User: How can a small helical protein grip a surface that mixes exposed hydrocarbon, strand backbone and charged side chains? The target is 7,8-dihydroneopterin aldolase from Balneicella halophila, and the binder has 72 residues.

Target: MKKGIIRIEDMKFYAYHGCFDKEKVVGTPFAVSVRMEYDASKAMESDDIDDALNYQKAYELIAEEMQETSNLLEHVAQRILNCLYDNFSELCFARVQVKKIAPPMGGEMSNVSLTLER

Starting binder: DEEFAKIIDILFLEQLEYLEEYAEFVEENPTEKREEFFKKQLKNAKKSYKKYKDLFSEEVKKKYKKVIKEVQ

In silico complex, binder last:
């Protein structure tokens, strides 16, 4: 097996994940990053897009998951992992980071992030 | 409360900025999926405005109207 690694960094979303009243009310900015490791052997030889892991499709799948609200970052990250594995049979490893971005004048921290891997 | 209203203003401006940036991206790089996602983001912004309009400052209301006109 020849391992390929695709990283999609800081996919931007505006979404409503959270437990606090203001998060549920108005939403917040989010950034999602993924690292996907896959068997690239076929794509390396064929030069055929159908043999490669389609990162535009991965973005679109993640965007759809981000539109469905969860209370916990753990839950949305788990949904994203499930979705990626359901749609990419060549996937060997995935790491998903969901970063919730604090308001610009937000005080104590710039963001909180949760990472899950499978 | 006044602190909550300030936070709502800030967050809604972030939502409007996201909408503007994505609208520009789709205009220059159109696909059916991108247009569909944009329409959903536009709908979300209009829904937020309708629900929380009375809490927004006049400056934010002006910004909303300008942005909605520009992206449609």
């Amino acid at each position: 097996m020849k391992k390929g690694i695709i990283r999609i960094e800081d996919m931007k979303f505006y979404a409503y994940h959270g437990c606090f009243d203001k998060e549920k009310v108005v939403g917040t900015p989010f950034a999602v990053s993924v690292r996907m490791e896959y068997d690239a052997s076929k794509a390396m030889e064929s030069d055929d897009i159908d043999d490669a892991l389609n990162y535009q499709k991965a973005y679109e799948l993640i965007a759809e998951e981000m539109q469905e609200t969860s209370n916990l970052l753990e839950h949305v990250a788990q949904r994203i992992l499930n979705c990626l594995y359901d749609n990419f049979s060549e996937l060997c490893f995935a790491r998903v980071q969901v970063k919730k971005i604090a308001p610009p004048m937000g005080g104590e921290m710039s963001n909180v992030s949760l990472t899950l891997e499978r | 409360d006044e602190e909550f209203a300030k936070i709502i203003d800030i967050l809604f401006l972030e939502q409007l900025e996201y909408l503007e940036e994505y609208a520009e991206f789709v205009e220059e790089n159109p696909t059916e999926k991108r247009e569909e996602f944009f329409k959903k983001q536009l709908k979300n912004a209009k829904k937020s405005y309708k629900k929380y309009k009375d809490l927004f400052s006049e400056e934010v209301k002006k910004k909303y109207k300008k942005v909605i006109k520009e992206v449609q």

Expert: It has to cover nonpolar patches without stranding polar groups. Every structure and outcome here is computed from a predicted interface, not measured. Each round edits the working design, the best binder so far, and the residues it touches belong to the target.

User: The first edit is leucine 11 to tryptophan, in helix 1. The leucine rests against Val26, Thr28 and Pro103, and its backbone hydrogen-bonds to Tyr14. What is the verdict?

Expert: Unfavourable; predicted binding falls sharply. No reliable placement emerges, perhaps because the indole is too large for this spot.

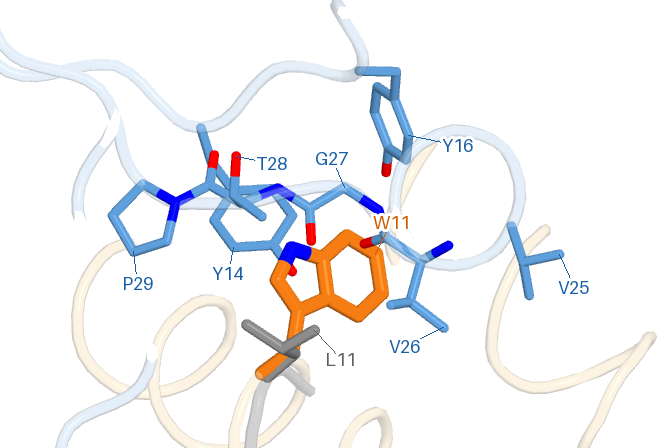
Leucine 11 to tryptophan, laid onto the earlier pose near Tyr14, Val26 and Thr28, with the old side chain gray, the new one orange and target residues blue. Throughout, dashed lines are the polar contacts of just the one model drawn; only those that persist from model to model count as bonds in the text.

User: Take lysine 6 to arginine, isoleucine 7 to tyrosine and phenylalanine 25 to threonine. Of these, only Ile7 grazes the target, at Lys22. Is this variant predicted to bind more strongly?

Expert: Yes, it appears to, and it becomes the working design. Arg6 reaches Met105, Tyr7 lies against Pro103 and Met105, and Thr25 makes no steady contact. Covering that nonpolar loop probably helps, though the edits share the credit.

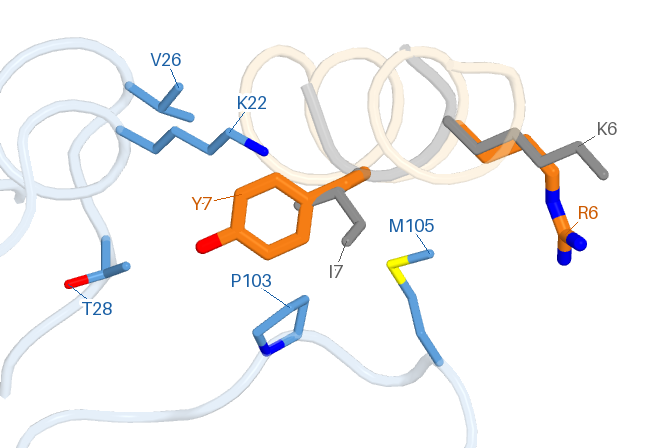
Isoleucine 7 to tyrosine and lysine 6 to arginine, near target Pro103 and Met105.

User: Are glutamate 3 to isoleucine, arginine 6 to valine and phenylalanine 37 to glutamine an upgrade? Glu3 brushes Met105, Arg6 leans on it, and Phe37, in helix 2, touches Phe13, Ala63 and Gln67.

Expert: No, a large predicted downgrade. The model cannot place this binder confidently, so no contacts explain the result.

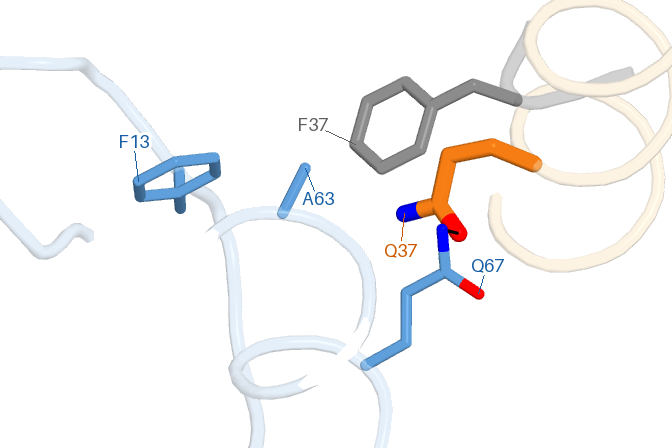
Phenylalanine 37 to glutamine, near target Phe13, Ala63 and Gln67.

User: How would you judge leucine 11 to asparagine, lysine 33 to arginine and glutamate 35 to lysine? Leu11 keeps its original contacts, Lys33 touches Glu60 and pairs with Glu64, and Glu35 has no partner.

Expert: Neutral; predicted binding is flat, so the working design stays. Asn11 trades packing for a hydrogen bond to the Gly27 backbone, and Arg33 forms salt bridges with both glutamates. The lost packing may offset these gains.

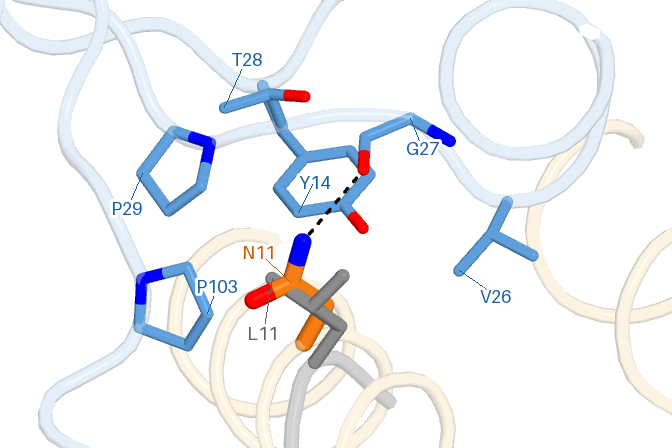
Leucine 11 to asparagine, near target Val26, Gly27 and Thr28.

User: Do phenylalanine 4 to tyrosine, leucine 11 to histidine and phenylalanine 37 to leucine strengthen predicted binding? Phe4 skims Lys22, Leu11 sits by Val26, and Phe37 reaches Phe13.

Expert: No, it appears much weaker. Tyr4 meets Lys22, and His11 bonds to the Gly27 backbone but leaves Pro103. Leu37 exchanges Phe13 for Glu64. These modest shifts do not explain so large a drop.

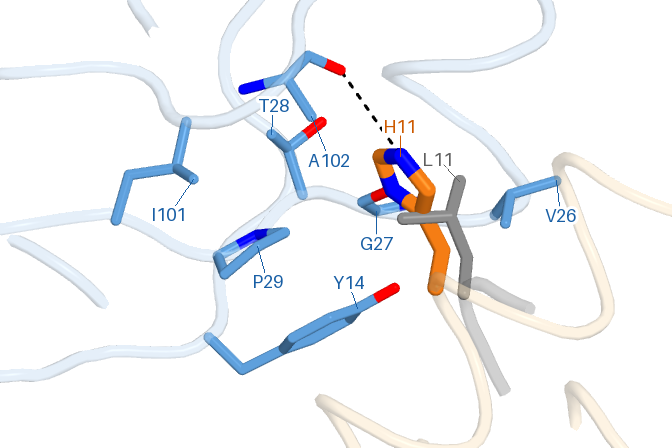
Leucine 11 to histidine, near target Val26, Gly27 and Thr28.

User: Would isoleucine 10 to threonine, leucine 11 to asparagine and asparagine 44 to leucine be an upgrade? Ile10 covers Pro104 and Met105, Leu11 adjoins Pro103, and Asn44 grazes Tyr16 and Gln67.

Expert: No, a predicted downgrade. Asn11 finds Gly27 again and Leu44 settles on Tyr16, but Thr10 loses the loop and binder Tyr7 slips off Met105. Uncovering that nonpolar patch is a plausible cost.

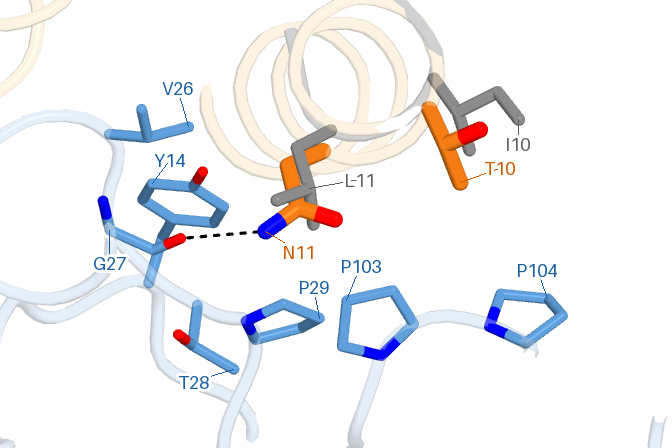
Leucine 11 to asparagine and isoleucine 10 to threonine, near target Gly27, Pro103 and Pro104.

User: What is the verdict on isoleucine 8 to leucine, lysine 40 to tyrosine and tyrosine 52 to glutamate? Ile8 touches Val26, Lys40 touches Gln67, and Tyr52 covers Val25 and Val26.

Expert: Unfavourable; predicted binding goes down. Leu8 keeps its contact and Tyr40 bonds to the Gln67 backbone, but Glu52 reaches only Val25. A carboxylate is probably a poor cover for two valines.

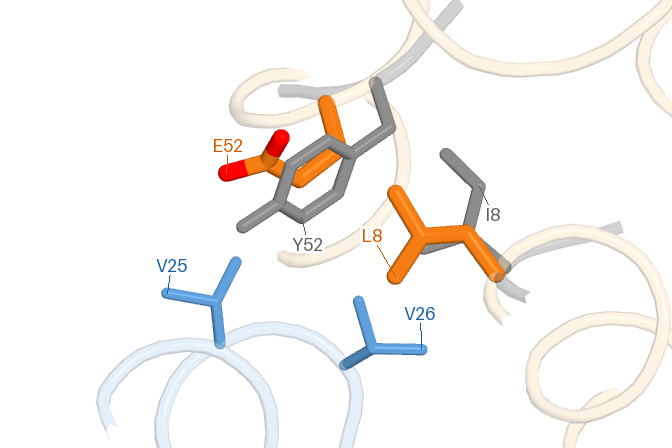
Tyrosine 52 to glutamate and isoleucine 8 to leucine, beside target Val25 and Val26.

User: Consider glutamate 3 to phenylalanine, lysine 40 to tyrosine and tyrosine 52 to phenylalanine. The old residues lie by Met105, Gln67 and the valine pair, respectively. Is stronger binding predicted?

Expert: No, it looks far weaker. Phe3 meets Met105, Tyr40 moves to Tyr16 and Thr69, and Phe52 holds only Val26. The binder shifts, breaking the backbone bond from its Leu11 to Tyr14, which may matter more than any new contact.

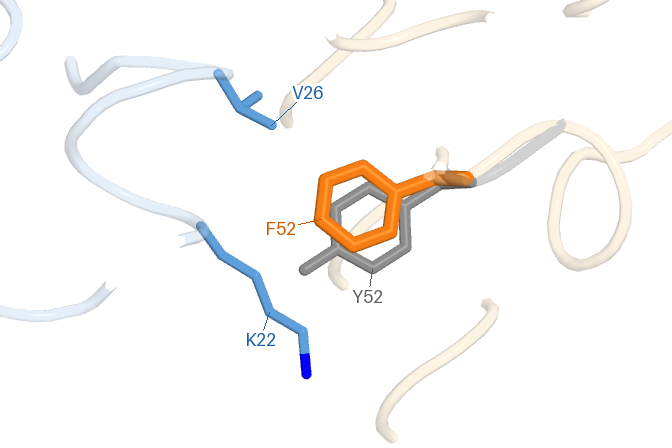
Tyrosine 52 to phenylalanine near target Lys22 and Val26, with the old binder laid onto the new pose.

User: Do tyrosine 18 to arginine, phenylalanine 37 to arginine and lysine 40 to leucine make an upgrade? Tyr18 lies across Lys12, Phe13 and Tyr14, bonding to the Lys12 backbone. Phe37 and Lys40 both touch Gln67.

Expert: No, a steep predicted downgrade. Arg18 stays on the strand, Arg37 pairs with Glu60 and Glu64, and Leu40 hardly reaches Gln67. Binder Leu11 again loses its bond to Tyr14, suggesting that salt bridges cannot rescue a poorly seated helix.

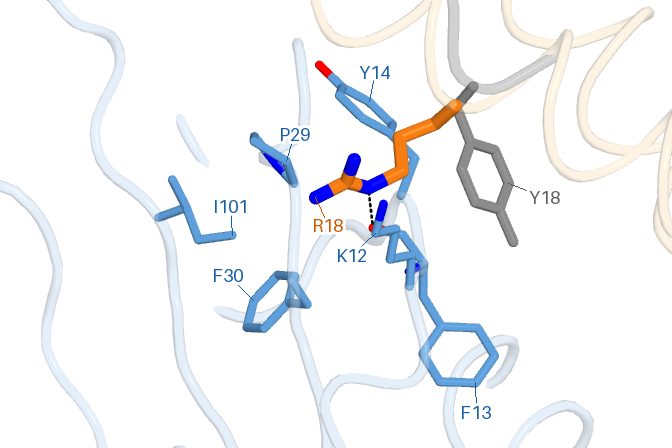
Tyrosine 18 to arginine, beside target Lys12, Phe13 and Tyr14.

User: How do you rate arginine 6 to lysine, leucine 11 to phenylalanine and lysine 40 to alanine? Their present partners include Met105, Val26 and Gln67, respectively.

Expert: Unfavourable; modelled binding declines. Lys6 and Ala40 only brush their partners, and Phe11 exchanges Val26 for Pro29. Binder Gln41 also loses its bond to Gln67, so several small losses may add up.

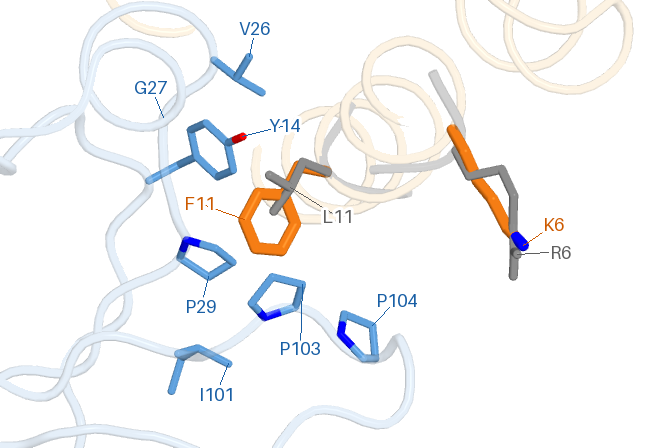
Leucine 11 to phenylalanine and arginine 6 to lysine, near target Val26, Pro29 and Pro103.

User: Are tyrosine 18 to phenylalanine, lysine 33 to arginine and arginine 34 to threonine expected to tighten binding? Tyr18 bonds to the Lys12 backbone, Lys33 pairs with Glu64, and Arg34 grazes Gln56.

Expert: No, it appears much weaker. Phe18 keeps the packing without the hydrogen bond, Arg33 bridges both glutamates, and Thr34 touches Glu60. Losing the hydroxyl or Arg34's charge could contribute, but neither is tested alone.

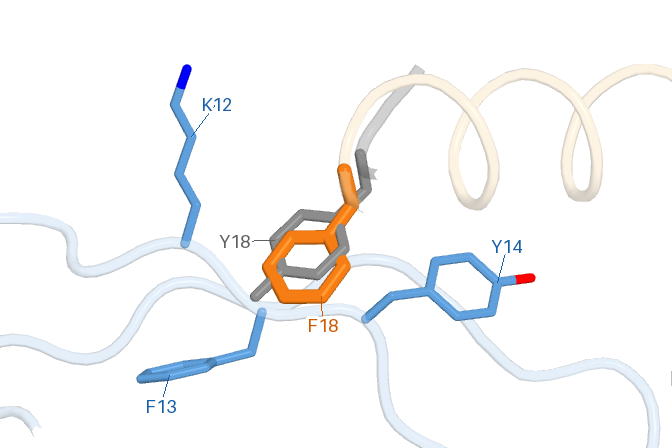
Tyrosine 18 to phenylalanine, beside target Lys12, Phe13 and Tyr14.

User: Are glutamate 3 to histidine, arginine 6 to glutamine and glutamate 14 to lysine an upgrade? Glu3 and Arg6 lie by Met105, and Glu14 rests on Pro29.

Expert: No, a large predicted downgrade. Lys14 keeps Pro29, but His3 and Gln6 have no steady partners. Binder Leu11 loses Pro103 and its bond to Tyr14, so helix 1 probably sits less snugly.

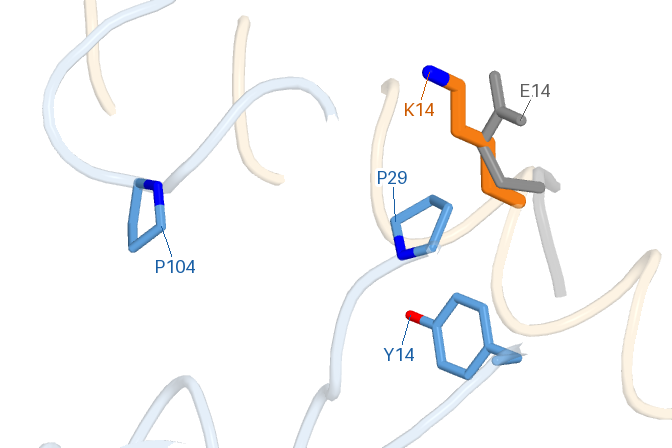
Glutamate 14 to lysine, near target Tyr14, Pro29 and Pro104.

User: What is your verdict on leucine 11 to asparagine, glutamate 36 to arginine and phenylalanine 37 to valine? Leu11 touches Val26, Thr28 and Pro103, Glu36 is unpaired, and Phe37 touches Phe13, Ala63 and Gln67.

Expert: Favourable; predicted binding rises, and all three carry forward. Asn11 bonds to Gly27 while keeping Tyr14, Arg36 pairs with Glu64, and Val37 fits against Ala63, Glu64 and Gln67. Binder Thr31 and Arg34 gain hydrogen bonds to Glu60 and Gln56. Earlier Asn11 variants bring no gain, so a better match to the acidic helix is the likelier cause. Binder Tyr18 loses its bond to Lys12, which is evidently dispensable here.

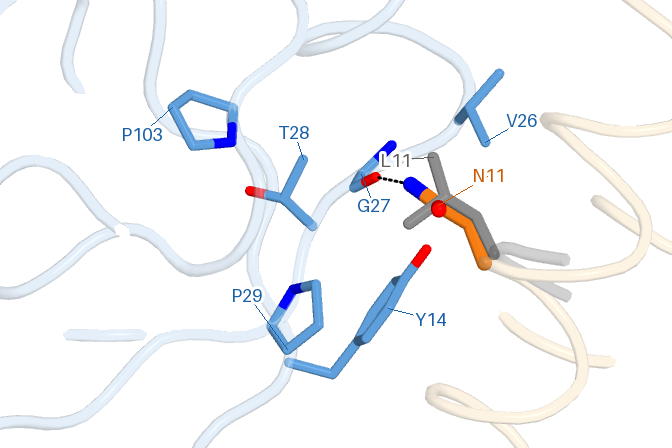
Leucine 11 to asparagine, near target Tyr14, Val26 and Gly27.

User: Is stronger binding predicted for arginine 34 to leucine, arginine 36 to glutamine and valine 37 to isoleucine? The arginines pair with Glu60 and Glu64, and Val37 sits by Ala63.

Expert: No, it appears comparable, and the edits are dropped. Both salt bridges vanish, while Leu34 touches Glu60 and Ile37 holds Ala63 and Gln67. Packing may compensate, so neither bridge seems essential.

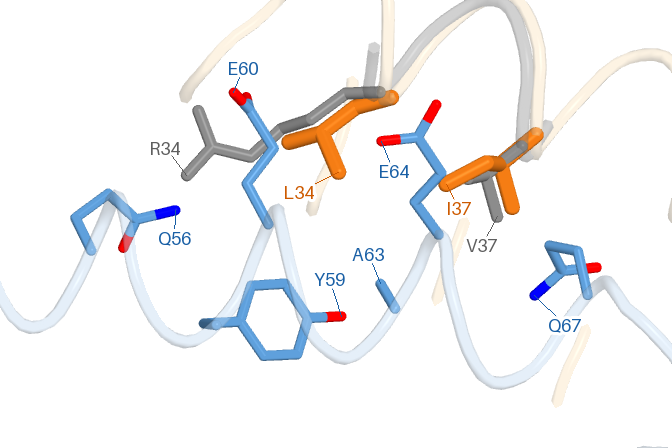
Valine 37 to isoleucine and arginine 34 to leucine, near target Glu60, Ala63 and Gln67.

User: Is tyrosine 52 to phenylalanine, by itself, an upgrade? The tyrosine covers Val25 and Val26.

Expert: Yes, a predicted upgrade, and it is kept. Phe52 covers the same valines, which presumably prefer a ring without a polar hydroxyl. Its earlier poor showing likely reflects the accompanying edits or the different background.

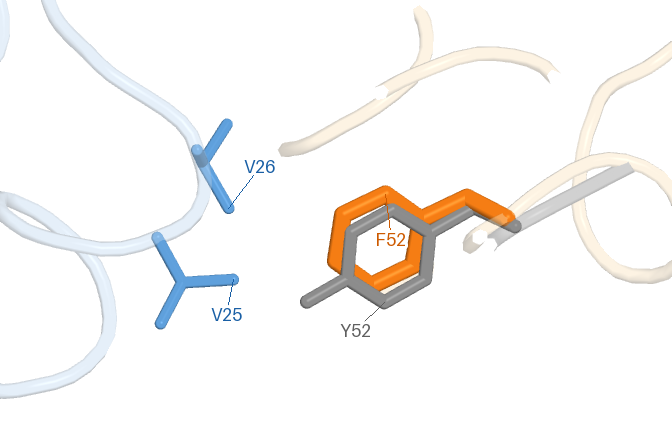
Tyrosine 52 to phenylalanine, beside target Val25 and Val26.

User: How would you judge aspartate 1 to serine, lysine 33 to arginine and lysine 40 to isoleucine? Asp1 has no partner, Lys33 touches Glu60 and pairs with Glu64, and Lys40 now only skims Gln67.

Expert: Favourable; predicted binding goes up, giving a new working design. Ser1 stays free, Arg33 bridges both glutamates and touches Leu61, and Ile40 rests on Gln67. Arg33 brings no gain in earlier combinations, so it may depend on this setting, or its companions may do the work.

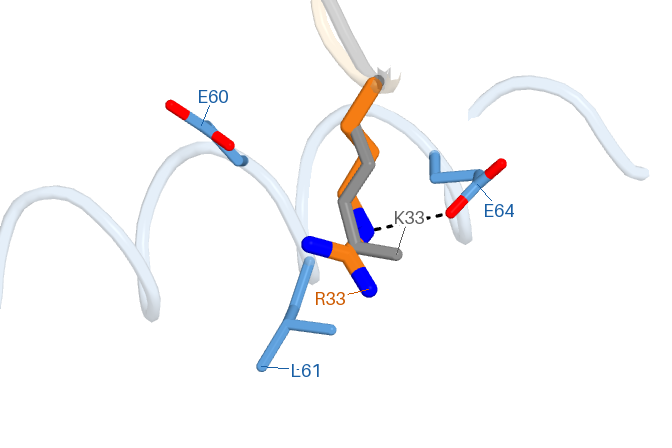
Lysine 33 to arginine, beside target Glu60, Leu61 and Glu64.

User: Do arginine 33 to alanine, arginine 34 to methionine and glutamine 41 to alanine strengthen predicted binding? Both arginines form salt bridges, and Gln41 bonds to Gln67 and the Tyr14 backbone.

Expert: No, it appears weaker. Ala33 keeps only Glu60, Met34 lies along Tyr59, Glu60 and Ala63, and Ala41 loses contact. The added packing probably cannot replace so many polar links.

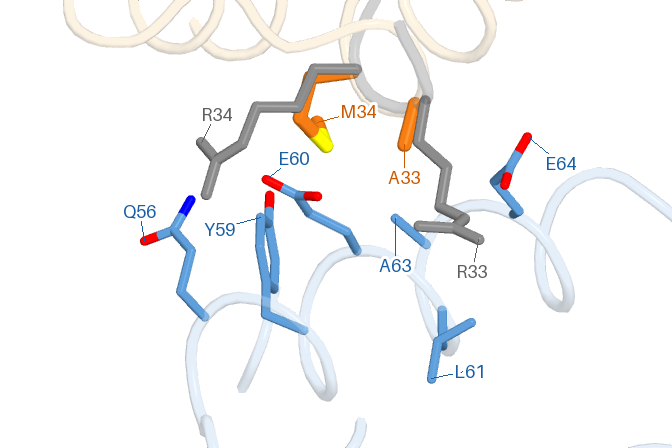
Arginine 34 to methionine and arginine 33 to alanine, near target Tyr59, Glu60 and Glu64.

User: Are arginine 6 to tyrosine, isoleucine 8 to valine and asparagine 44 to serine an upgrade? They currently touch Met105, Val26 and Tyr16, respectively.

Expert: No, a predicted sideways move, and it is not kept. Each retains its partner, with Ser44 now hydrogen-bonding to Tyr16. Preserved coverage may explain the tie.

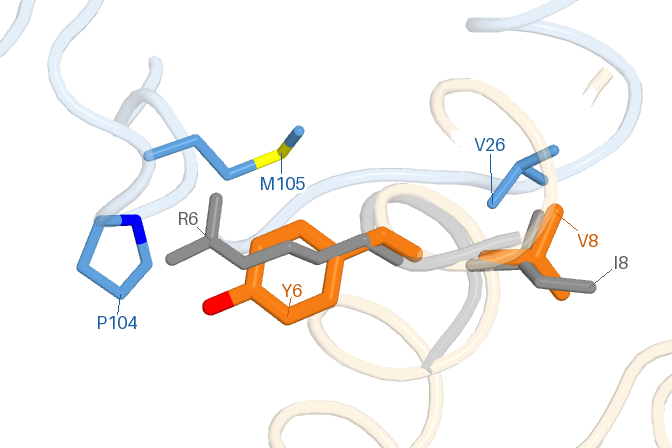
Arginine 6 to tyrosine and isoleucine 8 to valine, near target Val26 and Met105.

User: What is the verdict on glutamate 14 to leucine? The glutamate rests on Pro29.

Expert: Neutral; predicted binding is flat, so the working design stands. Leu14 also touches Pro29, suggesting this contact needs no negative charge. Nearby packing grows, but binder Asn11 loses its bond to Gly27.

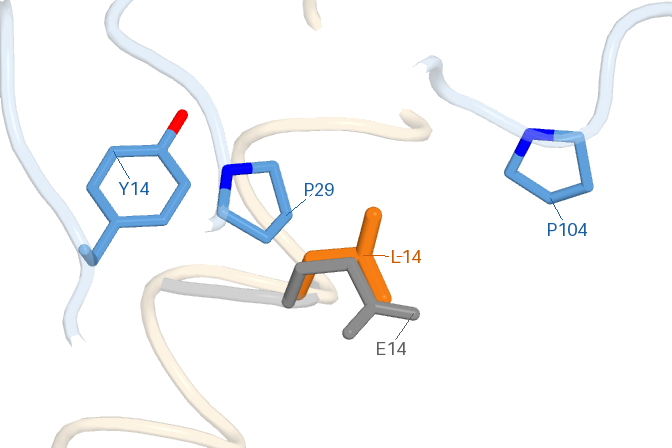
Glutamate 14 to leucine, near target Tyr14, Pro29 and Pro104.

User: Which design comes out best?

Expert: The one from round 16, with a confidently modelled interface and far better predicted binding than the start.

Final binder: SEEFARYIDINFLEQLEYLEEYAETVEENPTERRERVFKIQLKNAKKSYKKFKDLFSEEVKKKYKKVIKEVQ

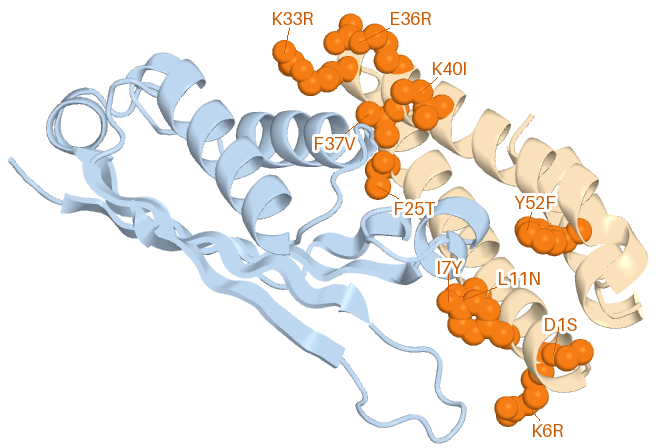
The final complex, with the target pale blue, the binder pale orange and side chains that differ from the start as orange spheres.

User: What does this target want from a binder?

Expert: On helix 1, the predictions favor side chains with enough hydrocarbon at 6, 7 and 10 to cover target Pro103 and Met105, and a nonpolar residue at 8 against Val26. Position 11 suits asparagine or leucine, with its backbone bonded to target Tyr14. Tyrosine at 18 lies across the target's strand.

On helix 2, they favor arginines around 33, 34 and 36 facing target Glu60 and Glu64, although not every bridge is needed. Valine or isoleucine fits at 37, isoleucine at 40, and glutamine at 41 links target Tyr14 and Gln67. The clearest single preference is phenylalanine over tyrosine at 52, against the target's two valines.

The predictions disfavor tryptophan at 11 and, less certainly because those edits come in groups, other rings there, threonine at 10, replacing binder Tyr18, glutamate at 52, and removing several polar links from helix 2 at once.